Designing an antibody Fv against a DUF3489 domain-containing protein

The starting design was an antibody Fv lying across the helices and strands of a DUF3489 domain-containing protein from Paracoccaceae. Every complex described here was modeled, and every binding outcome is a prediction rather than a measurement.

Target sequence: MARTVKTKDDPATQPVEAPDATTTTTETAARTPRPGSKLAKVVELLEGGAGATIAEIMAATSWQQHTVRGAFAGSITKKLGRALTSEKIEGRGRVYRIAARQD

Starting design: VH: EVQLQQSGAELVRPGASVKLSCKASGYIPLIDSFHWVKQTPVHGLEWIGAIYDDNDSVVYNQKFKGKATLTADISSTTAYMELRSLTSEDSAVYFCISIIIVTGSDYWGQGTTLTVSS VL: DIVMTQSPSSLAVSAGEKVTLSCKSSQSLLLPELGLNALAWYQQKPGLSPTLLIYWADTRQSGVPDRFTGSGSGTDFTLTITSVQAEDLAVYYCKQYTYTQTFGGGTKLEIK

In silico complex, binder last:
Amino acid sequence: MARTVKTKDDPATQPVEAPDATTTTTETAARTPRPGSKLAKVVELLEGGAGATIAEIMAATSWQQHTVRGAFAGSITKKLGRALTSEKIEGRGRVYRIAARQD
Amino acid sequence: EVQLQQSGAELVRPGASVKLSCKASGYIPLIDSFHWVKQTPVHGLEWIGAIYDDNDSVVYNQKFKGKATLTADISSTTAYMELRSLTSEDSAVYFCISIIIVTGSDYWGQGTTLTVSS
Amino acid sequence: DIVMTQSPSSLAVSAGEKVTLSCKSSQSLLLPELGLNALAWYQQKPGLSPTLLIYWADTRQSGVPDRFTGSGSGTDFTLTITSVQAEDLAVYYCKQYTYTQTFGGGTKLEIK
């Protein structure tokens, strides 16, 4: 066995392509997270004008860091088709936001 | 886009230390982490660890704790990996990878060949 | 630790053939909070750095030809190349990225 020790360290997330919504099946409803879910809370924080850091999202959801990073790369970008941005803000750290939605 | 330029090949003696570097050309706000991977013919690709911009955390593969030390400069534009107490087992090609979580991109450096030889 | 086992270790096929590469993990790669499998496939052509083909088990990276298809869930994953071309000569690696990262041992694909 090359390795046998389980770690809880944050996994690296893989980048997620944002595919267009060309599928004509039942997937249309998956563009909005279930109300009351932790993913819905994450989206709400990221859509707010202040955005959110990973630490702030961890506090709001009780998720571990790797789950938050996975939600960015897999749930928000891949499943919901939303674009994320980030910037480093002095005194707060790296702040993430979902780009404004077109109505 | 982002390009990663790794430091040049190293030829070192057993017992020494070496510090490899990985410089990103591009957008500092877009790089969320740097990862390092070791490649040998015997073991293939082995993840060494990652350093994250937003919380200063470093995550190591347990196999490489004590062997590798990951650091980065301000804004994570350059990542470093120091390998200590080198043996022939440390001879490998080492890749750095930057991950830009918000664009879904994964960029690999060209690799640095390290040869540890008496 | 999560062990990743790839099979076969190597194979040689003629251009135009379909190939199926297996990757198995010692533990489920499903992230239950997200409903996603943290499994990626990489292609490494001789002398080059690896490139990402597939992530989240079944999502193609931008620019990857449609002949590459990822599938599977939990502990059993497959990369399928439906019409192998000469340029597909490479070693293919799977990688898990749930907490830490672990690569499989690779599958070397040769074109006869």

Numbering runs sequentially along each chain, and binder residues are marked VH or VL. VH faced the target's strands and helical R69: VH D32 and D53 formed salt bridges with target R94, VH D54 paired with R69, and VH I101 and V102 together covered target F72, L84, T85 and Y96. VL lay along the helical surface from target H66 to K79. Both chains also touched the target's N-terminal stretch. Each round made replacements in the incumbent, the best design up to that point.

Round 1. When VH Y52→I and VH D53→E were introduced in CDR-H2, predicted binding weakened, and the starting design stayed. The tyrosine had rested against target R69 and hydrogen-bonded to the backbone of target D10, whereas isoleucine only grazed Q65 and R69. Glutamate kept the salt bridges to target K88 and R94, so the missing ring seemed the likelier cause.

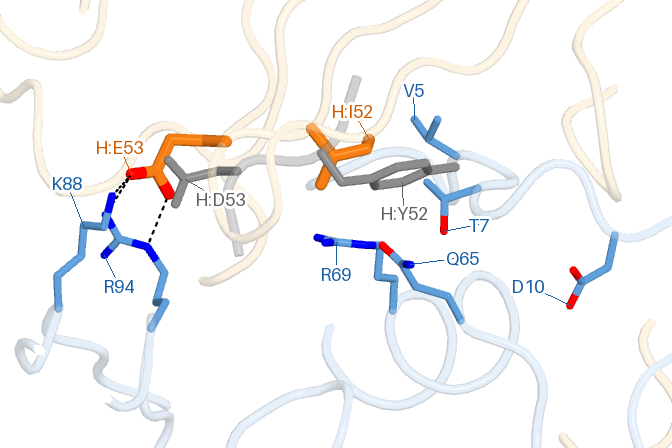
VH Y52→I and D53→E near target R69, K88 and R94, with old side chains gray, new ones orange and target residues blue. Here and below, any dashes link polar atoms that lie close in one sampled model; the text follows the consensus of the predictions, so the two can differ.

Round 2. Relative to the incumbent, VH I28→T with VL G35→D was predicted to bind better, and both were carried forward. VH position 28 made no lasting contact either way. In CDR-L1, the glycine had hardly reached target K79, but aspartate formed a salt bridge and a backbone hydrogen bond with it. The Fv also resettled, adding a hydrogen bond from VL E33 to target W63. Pairing the lysine's charge plausibly drove the gain, though it was not tested alone.

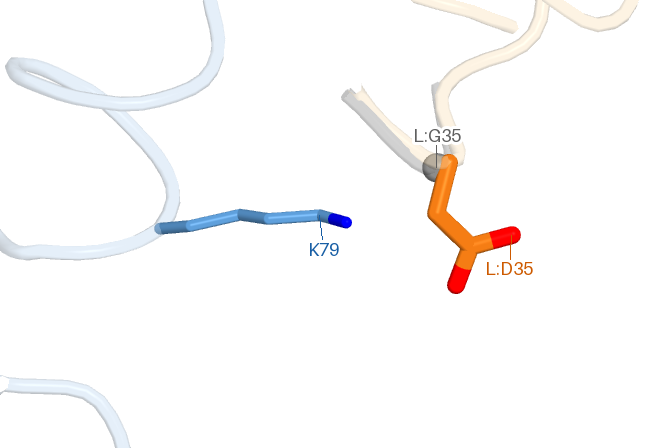
VL G35→D beside target K79, with the old binder overlaid on the new pose.

Round 3. With VH Y52→R and VH D54→R, the modeled grip was far worse, and the pair was dropped. The tyrosine had leaned on target R69 and the aspartate had paired with its charge; now the Fv could not be placed reliably at all. Two arginines facing a basic surface would presumably be repelled.

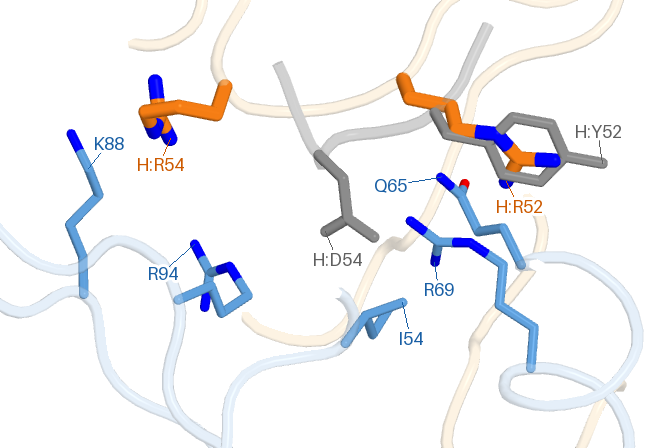
VH Y52→R and D54→R with target Q65, R69, K88 and R94.

Round 4. According to the prediction, the variant with VH D54→S and VL T98→Y bound far worse than the incumbent. Serine lost the salt bridge to target R69 and found no steady partner, while VL position 98 only brushed target H66 with either side chain. The Fv moved, and VL contacts with target H66, A73 and K78 lapsed. I read this mainly as the cost of removing the acid.

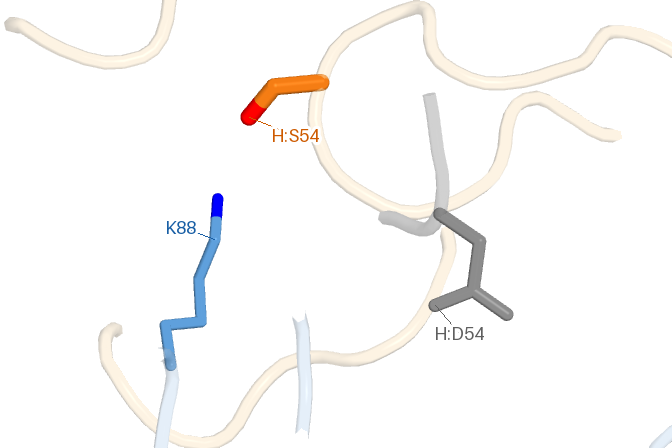
VH D54→S and target K88, with the old binder overlaid on the new pose.

Round 5. Introducing VH P29→V and VL Y99→V left predicted binding about the same, so the incumbent stood. Although the Fv adopted a different placement, VH position 29 still hydrogen-bonded to target R94 through the backbone, which needs no particular side chain. In CDR-L3, valine lay against target H66 as tyrosine had.

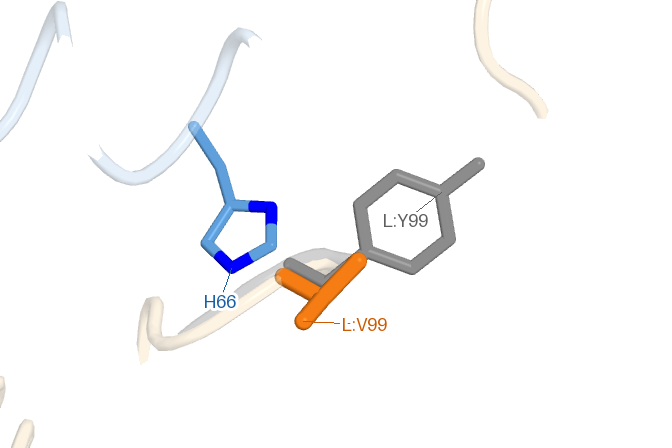
VL Y99→V next to target H66.

Round 6. Against the incumbent, VL W56→T with VL Y99→N was expected to bind about equally well, and was not kept. The CDR-L2 tryptophan had covered target G70, A73, G74 and K78 and hydrogen-bonded to the A73 backbone; threonine just skimmed G74 and K78. Asparagine still met target H66. The contacts did not explain why losing so much surface cost so little.

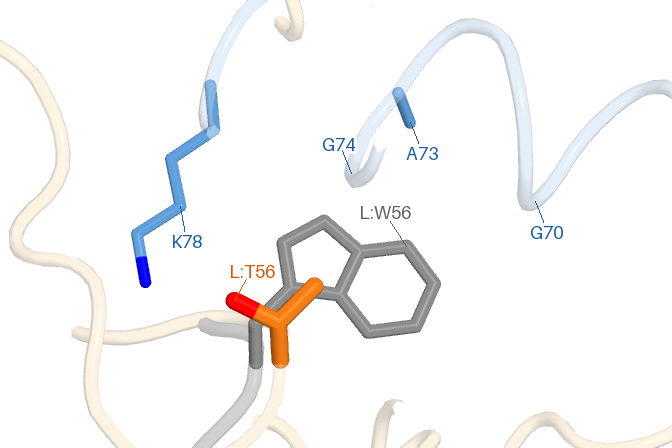
VL W56→T over target G70, A73, G74 and K78.

Round 7. With VH V102→L and VL T59→D, the Fv held the target less well in the model. Leucine, in CDR-H3, touched the same target residues as valine: L84, T85 and Y96. Aspartate stayed against target K78 but lost threonine's hydrogen bond and made no salt bridge. As the Fv shifted, the bridge from VL D35 to target K79 also broke. Either replacement could have been responsible, and an acid beside a lysine was evidently no guarantee of pairing.

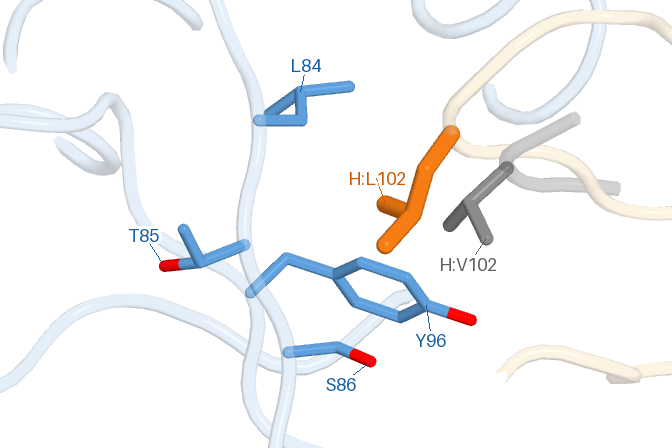
VH V102→L against target L84, T85, S86 and Y96.

Round 8. The prediction put the variant with VH P29→R and VH D32→L far below the incumbent, with no dependable bound arrangement. In the incumbent's CDR-H1, the proline's backbone bonded to target R94, while the aspartate lay against R94 and paired with R69. Removing an acid and adding a base beside these arginines probably spoiled the charge match.

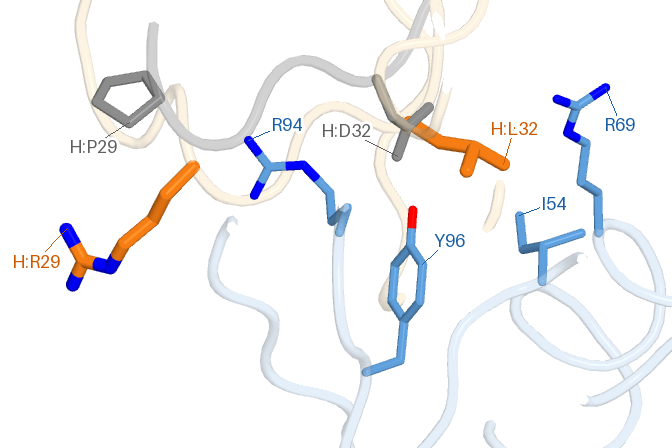
VH P29→R and D32→L near target R69, R94 and Y96.

Round 9. Once VH D53→Q and VL L36→I went in, computed binding weakened and the Fv docked differently. Neutral glutamine kept none of the aspartate's hold on target K88 and R94, whereas isoleucine preserved leucine's contacts with target G74 and K79. The lost charge was the more obvious explanation, though the change in branching may have contributed.

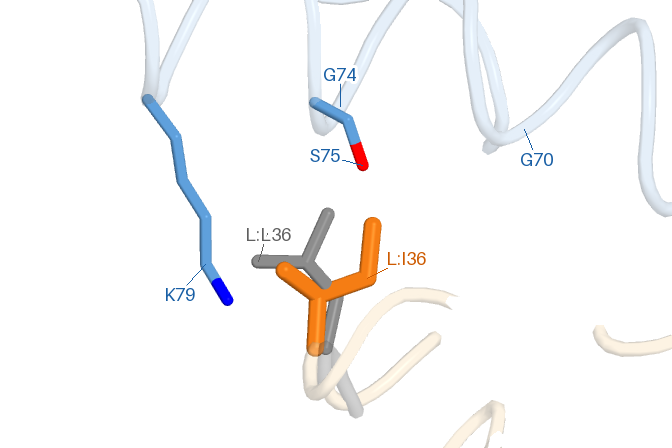
VL L36→I by target G74 and K79, with the old binder overlaid on the new pose.

Round 10. Compared with the incumbent, VH Y52→I with VH D54→T was predicted to bind far worse. Isoleucine again scarcely reached target R69, and threonine touched target R94 instead of pairing with R69. A new hydrogen bond from VH D32 to target Y96 came with the loss of the VL D35 bridge to target K79. The drop exceeded that of round 1, which had the same isoleucine, suggesting that VH D54 mattered.

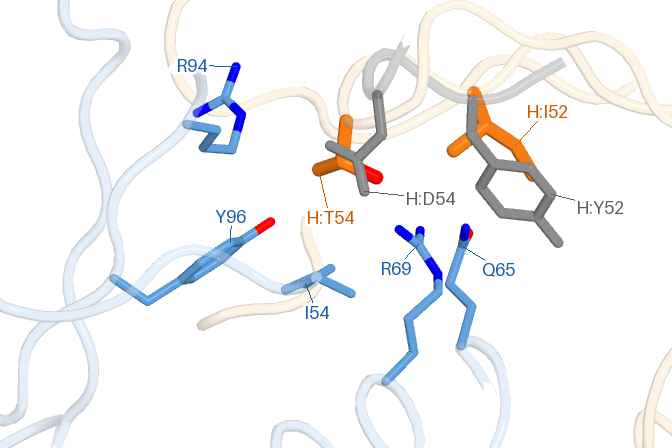
VH Y52→I and D54→T among target Q65, R69, R94 and Y96.

Round 11. With VH Y27→Q and VL L36→P, the predicted hold was weaker and the Fv sat in another orientation. Neither residue at VH position 27 engaged the target steadily. Proline still touched target G74 but, unlike leucine, missed K79. Its shorter reach and constrained backbone may have unsettled CDR-L1.

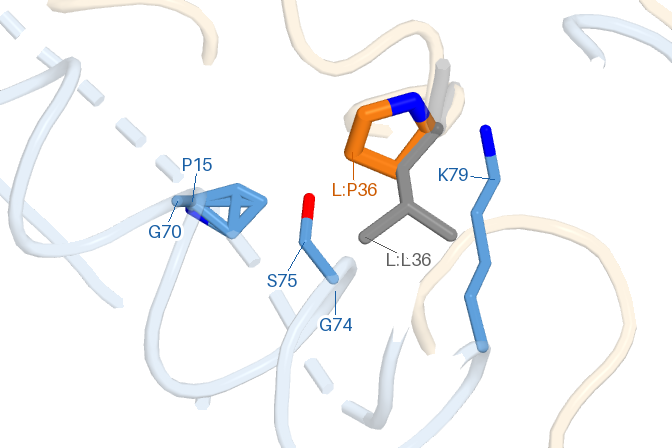
VL L36→P near target G74 and K79, with the old binder overlaid on the new pose.

Round 12. In the prediction, the variant with VH D54→N and VL L36→A bound far worse than the incumbent. Asparagine, similar to aspartate in shape but uncharged, hydrogen-bonded to target Q65 instead of bridging to R69. Alanine lost leucine's contacts with target G74 and K79. VH D32 also let go of R69, and VL D35 of K79, so both chains appeared to have lost anchors.

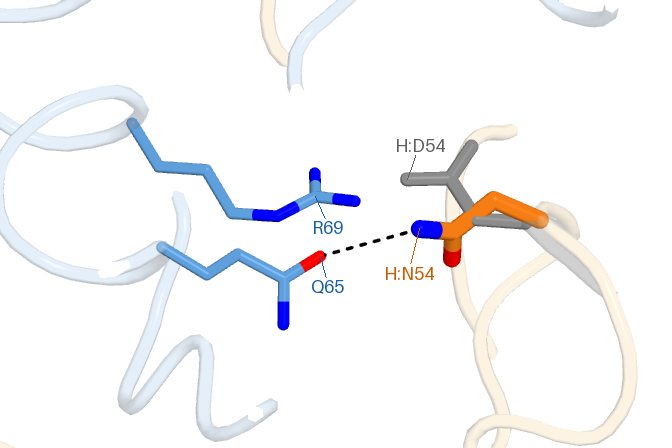
VH D54→N with target Q65 and R69, and the old binder overlaid on the new pose.

Round 13. Introducing VL L34→I and VL D35→E lowered predicted binding. Isoleucine kept target G70 and A71 but gave up W63, T67 and the backbone hydrogen bond to K79. Glutamate had aspartate's charge yet made no stable contact, losing both links to K79. This loop seemed to depend on exact shape and reach as well as chemistry.

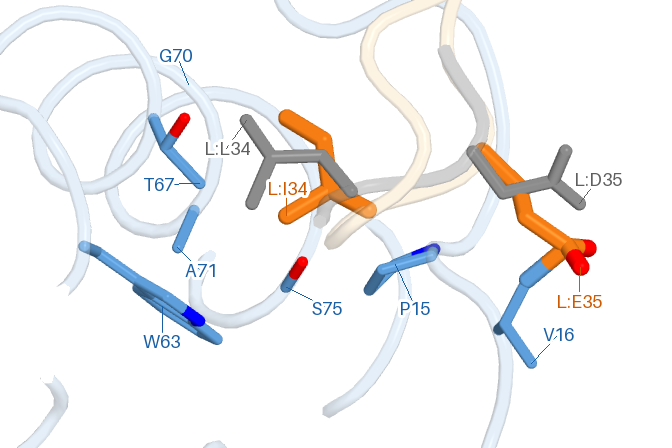
VL L34→I and D35→E near target W63, T67, G70 and A71, with the old binder overlaid on the new pose.

Round 14. Relative to the incumbent, VH G104→V with VL T59→I was computed to bind better, and both were carried forward. Where the CDR-H3 glycine had made no steady contact, valine settled on target A73, as did nearby VH I101. Isoleucine stayed against target K78 without threonine's hydrogen bond, and the VL D58 salt bridge to K78 disappeared. Nonpolar cover over the alanine and the lysine's aliphatic stem may have outweighed those losses, though the two replacements were never separated.

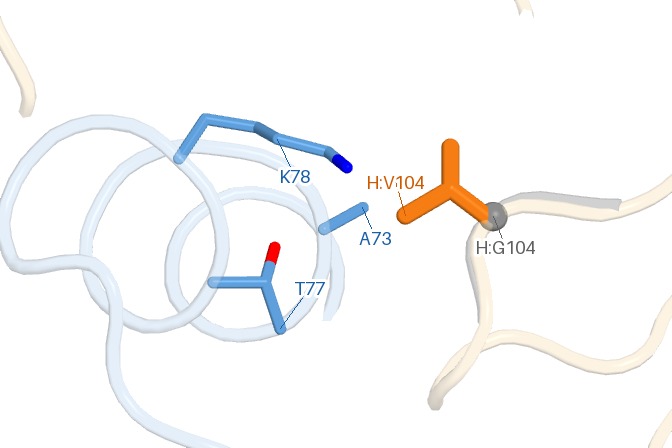
VH G104→V by target A73, T77 and K78.

Round 15. With VH Y52→L and VH S57→Q, the modeled grip was worse than the new incumbent's. Leucine, like isoleucine earlier, made only glancing contact with target Q65 and R69, and VH position 57 remained marginal to Q65. The VH D32 bridge to R69 was lost too. A flat aromatic ring probably suited the arginine better than a branched aliphatic group.

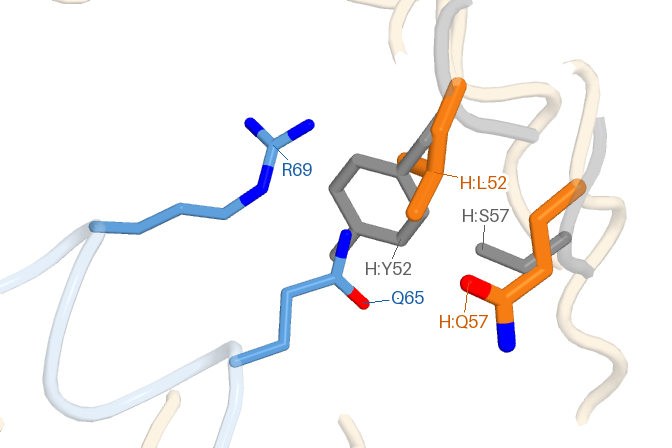
VH Y52→L and S57→Q facing target Q65 and R69.

Round 16. The prediction had the variant with VH V102→F and VL D35→Y binding far worse than the incumbent. Phenylalanine added target F72 to valine's contacts, but the Fv shifted, VH P29 and I31 lost their backbone bonds to target R94, and VH I101 left R69. Tyrosine kept the backbone bond to target K79 but could not form the salt bridge. Excess bulk and lost charge may both have contributed.

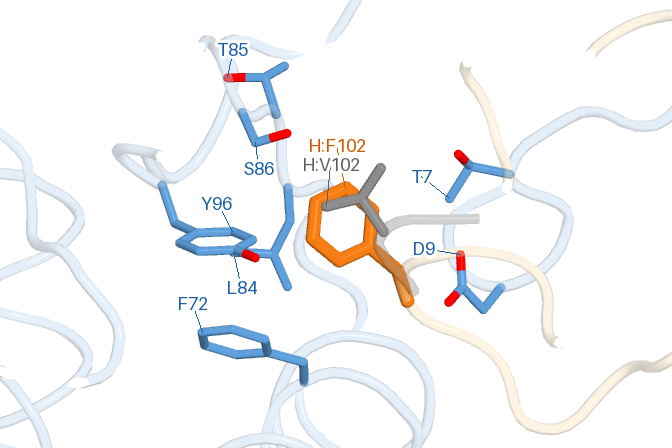
VH V102→F among target F72, L84, T85 and Y96.

Round 17. When VH L30→D and VL L31→I were introduced, predicted binding stayed about the same, and the incumbent remained. VH position 30 only grazed target S86 and R94 before and after, and VL position 31 had no steady partner. A shift cost the VH I101 contact with target A73 and the VL E33 bond to target W63, without evident penalty. The added acid never paired with R94.

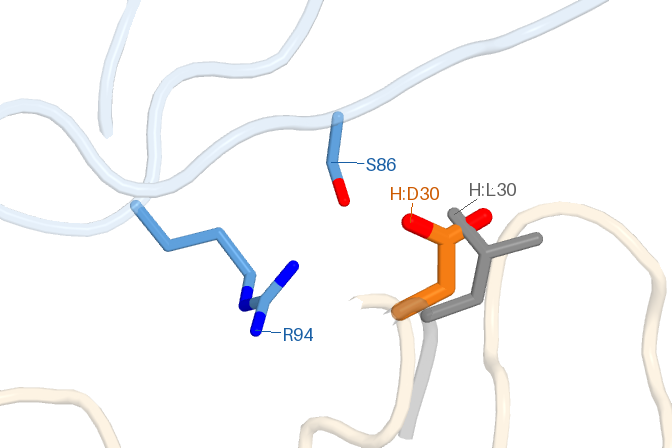
VH L30→D near target S86 and R94, with the old binder overlaid on the new pose.

The best design overall came from round 14 and carried VH I28→T, VH G104→V, VL G35→D and VL T59→I. It was predicted to bind far better than the start, through a confidently modeled interface that no longer included the target's N-terminal stretch.

Final design: VH: EVQLQQSGAELVRPGASVKLSCKASGYTPLIDSFHWVKQTPVHGLEWIGAIYDDNDSVVYNQKFKGKATLTADISSTTAYMELRSLTSEDSAVYFCISIIIVTVSDYWGQGTTLTVSS VL: DIVMTQSPSSLAVSAGEKVTLSCKSSQSLLLPELDLNALAWYQQKPGLSPTLLIYWADIRQSGVPDRFTGSGSGTDFTLTITSVQAEDLAVYYCKQYTYTQTFGGGTKLEIK

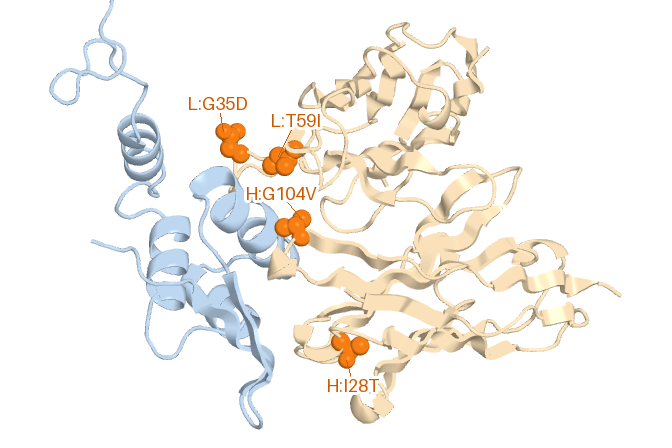
The whole final complex, with the target pale blue, the binder pale orange and side chains that differ from the start as orange spheres.

What the predictions favored against this target was well-placed acids around a compact nonpolar center. Target R69 and R94 were best met by aspartates at VH 32 and 53, tyrosine at VH 52, and backbone bonds from CDR-H1. Aspartate was also favored at VH 54: every variant replacing it fared far worse, although its bridge to R69 was not evident in the final model. Target K79 favored aspartate at VL 35, flanked by leucines at VL 34 and 36 lying along the helical surface. Target F72, A73, L84, T85 and Y96 suited the modest aliphatic side chains of VH I101, V102 and V104, and target K78 accepted isoleucine at VL 59. VL 56 and 99 tolerated smaller residues despite touching the target.

Since the replacements came in pairs, these individual preferences remain inferences. The predictions argued against putting arginines opposite the basic patch, neutralizing or lengthening the paired aspartates, removing the ring at VH 52, enlarging VH 102, or reshaping VL 34 to 36.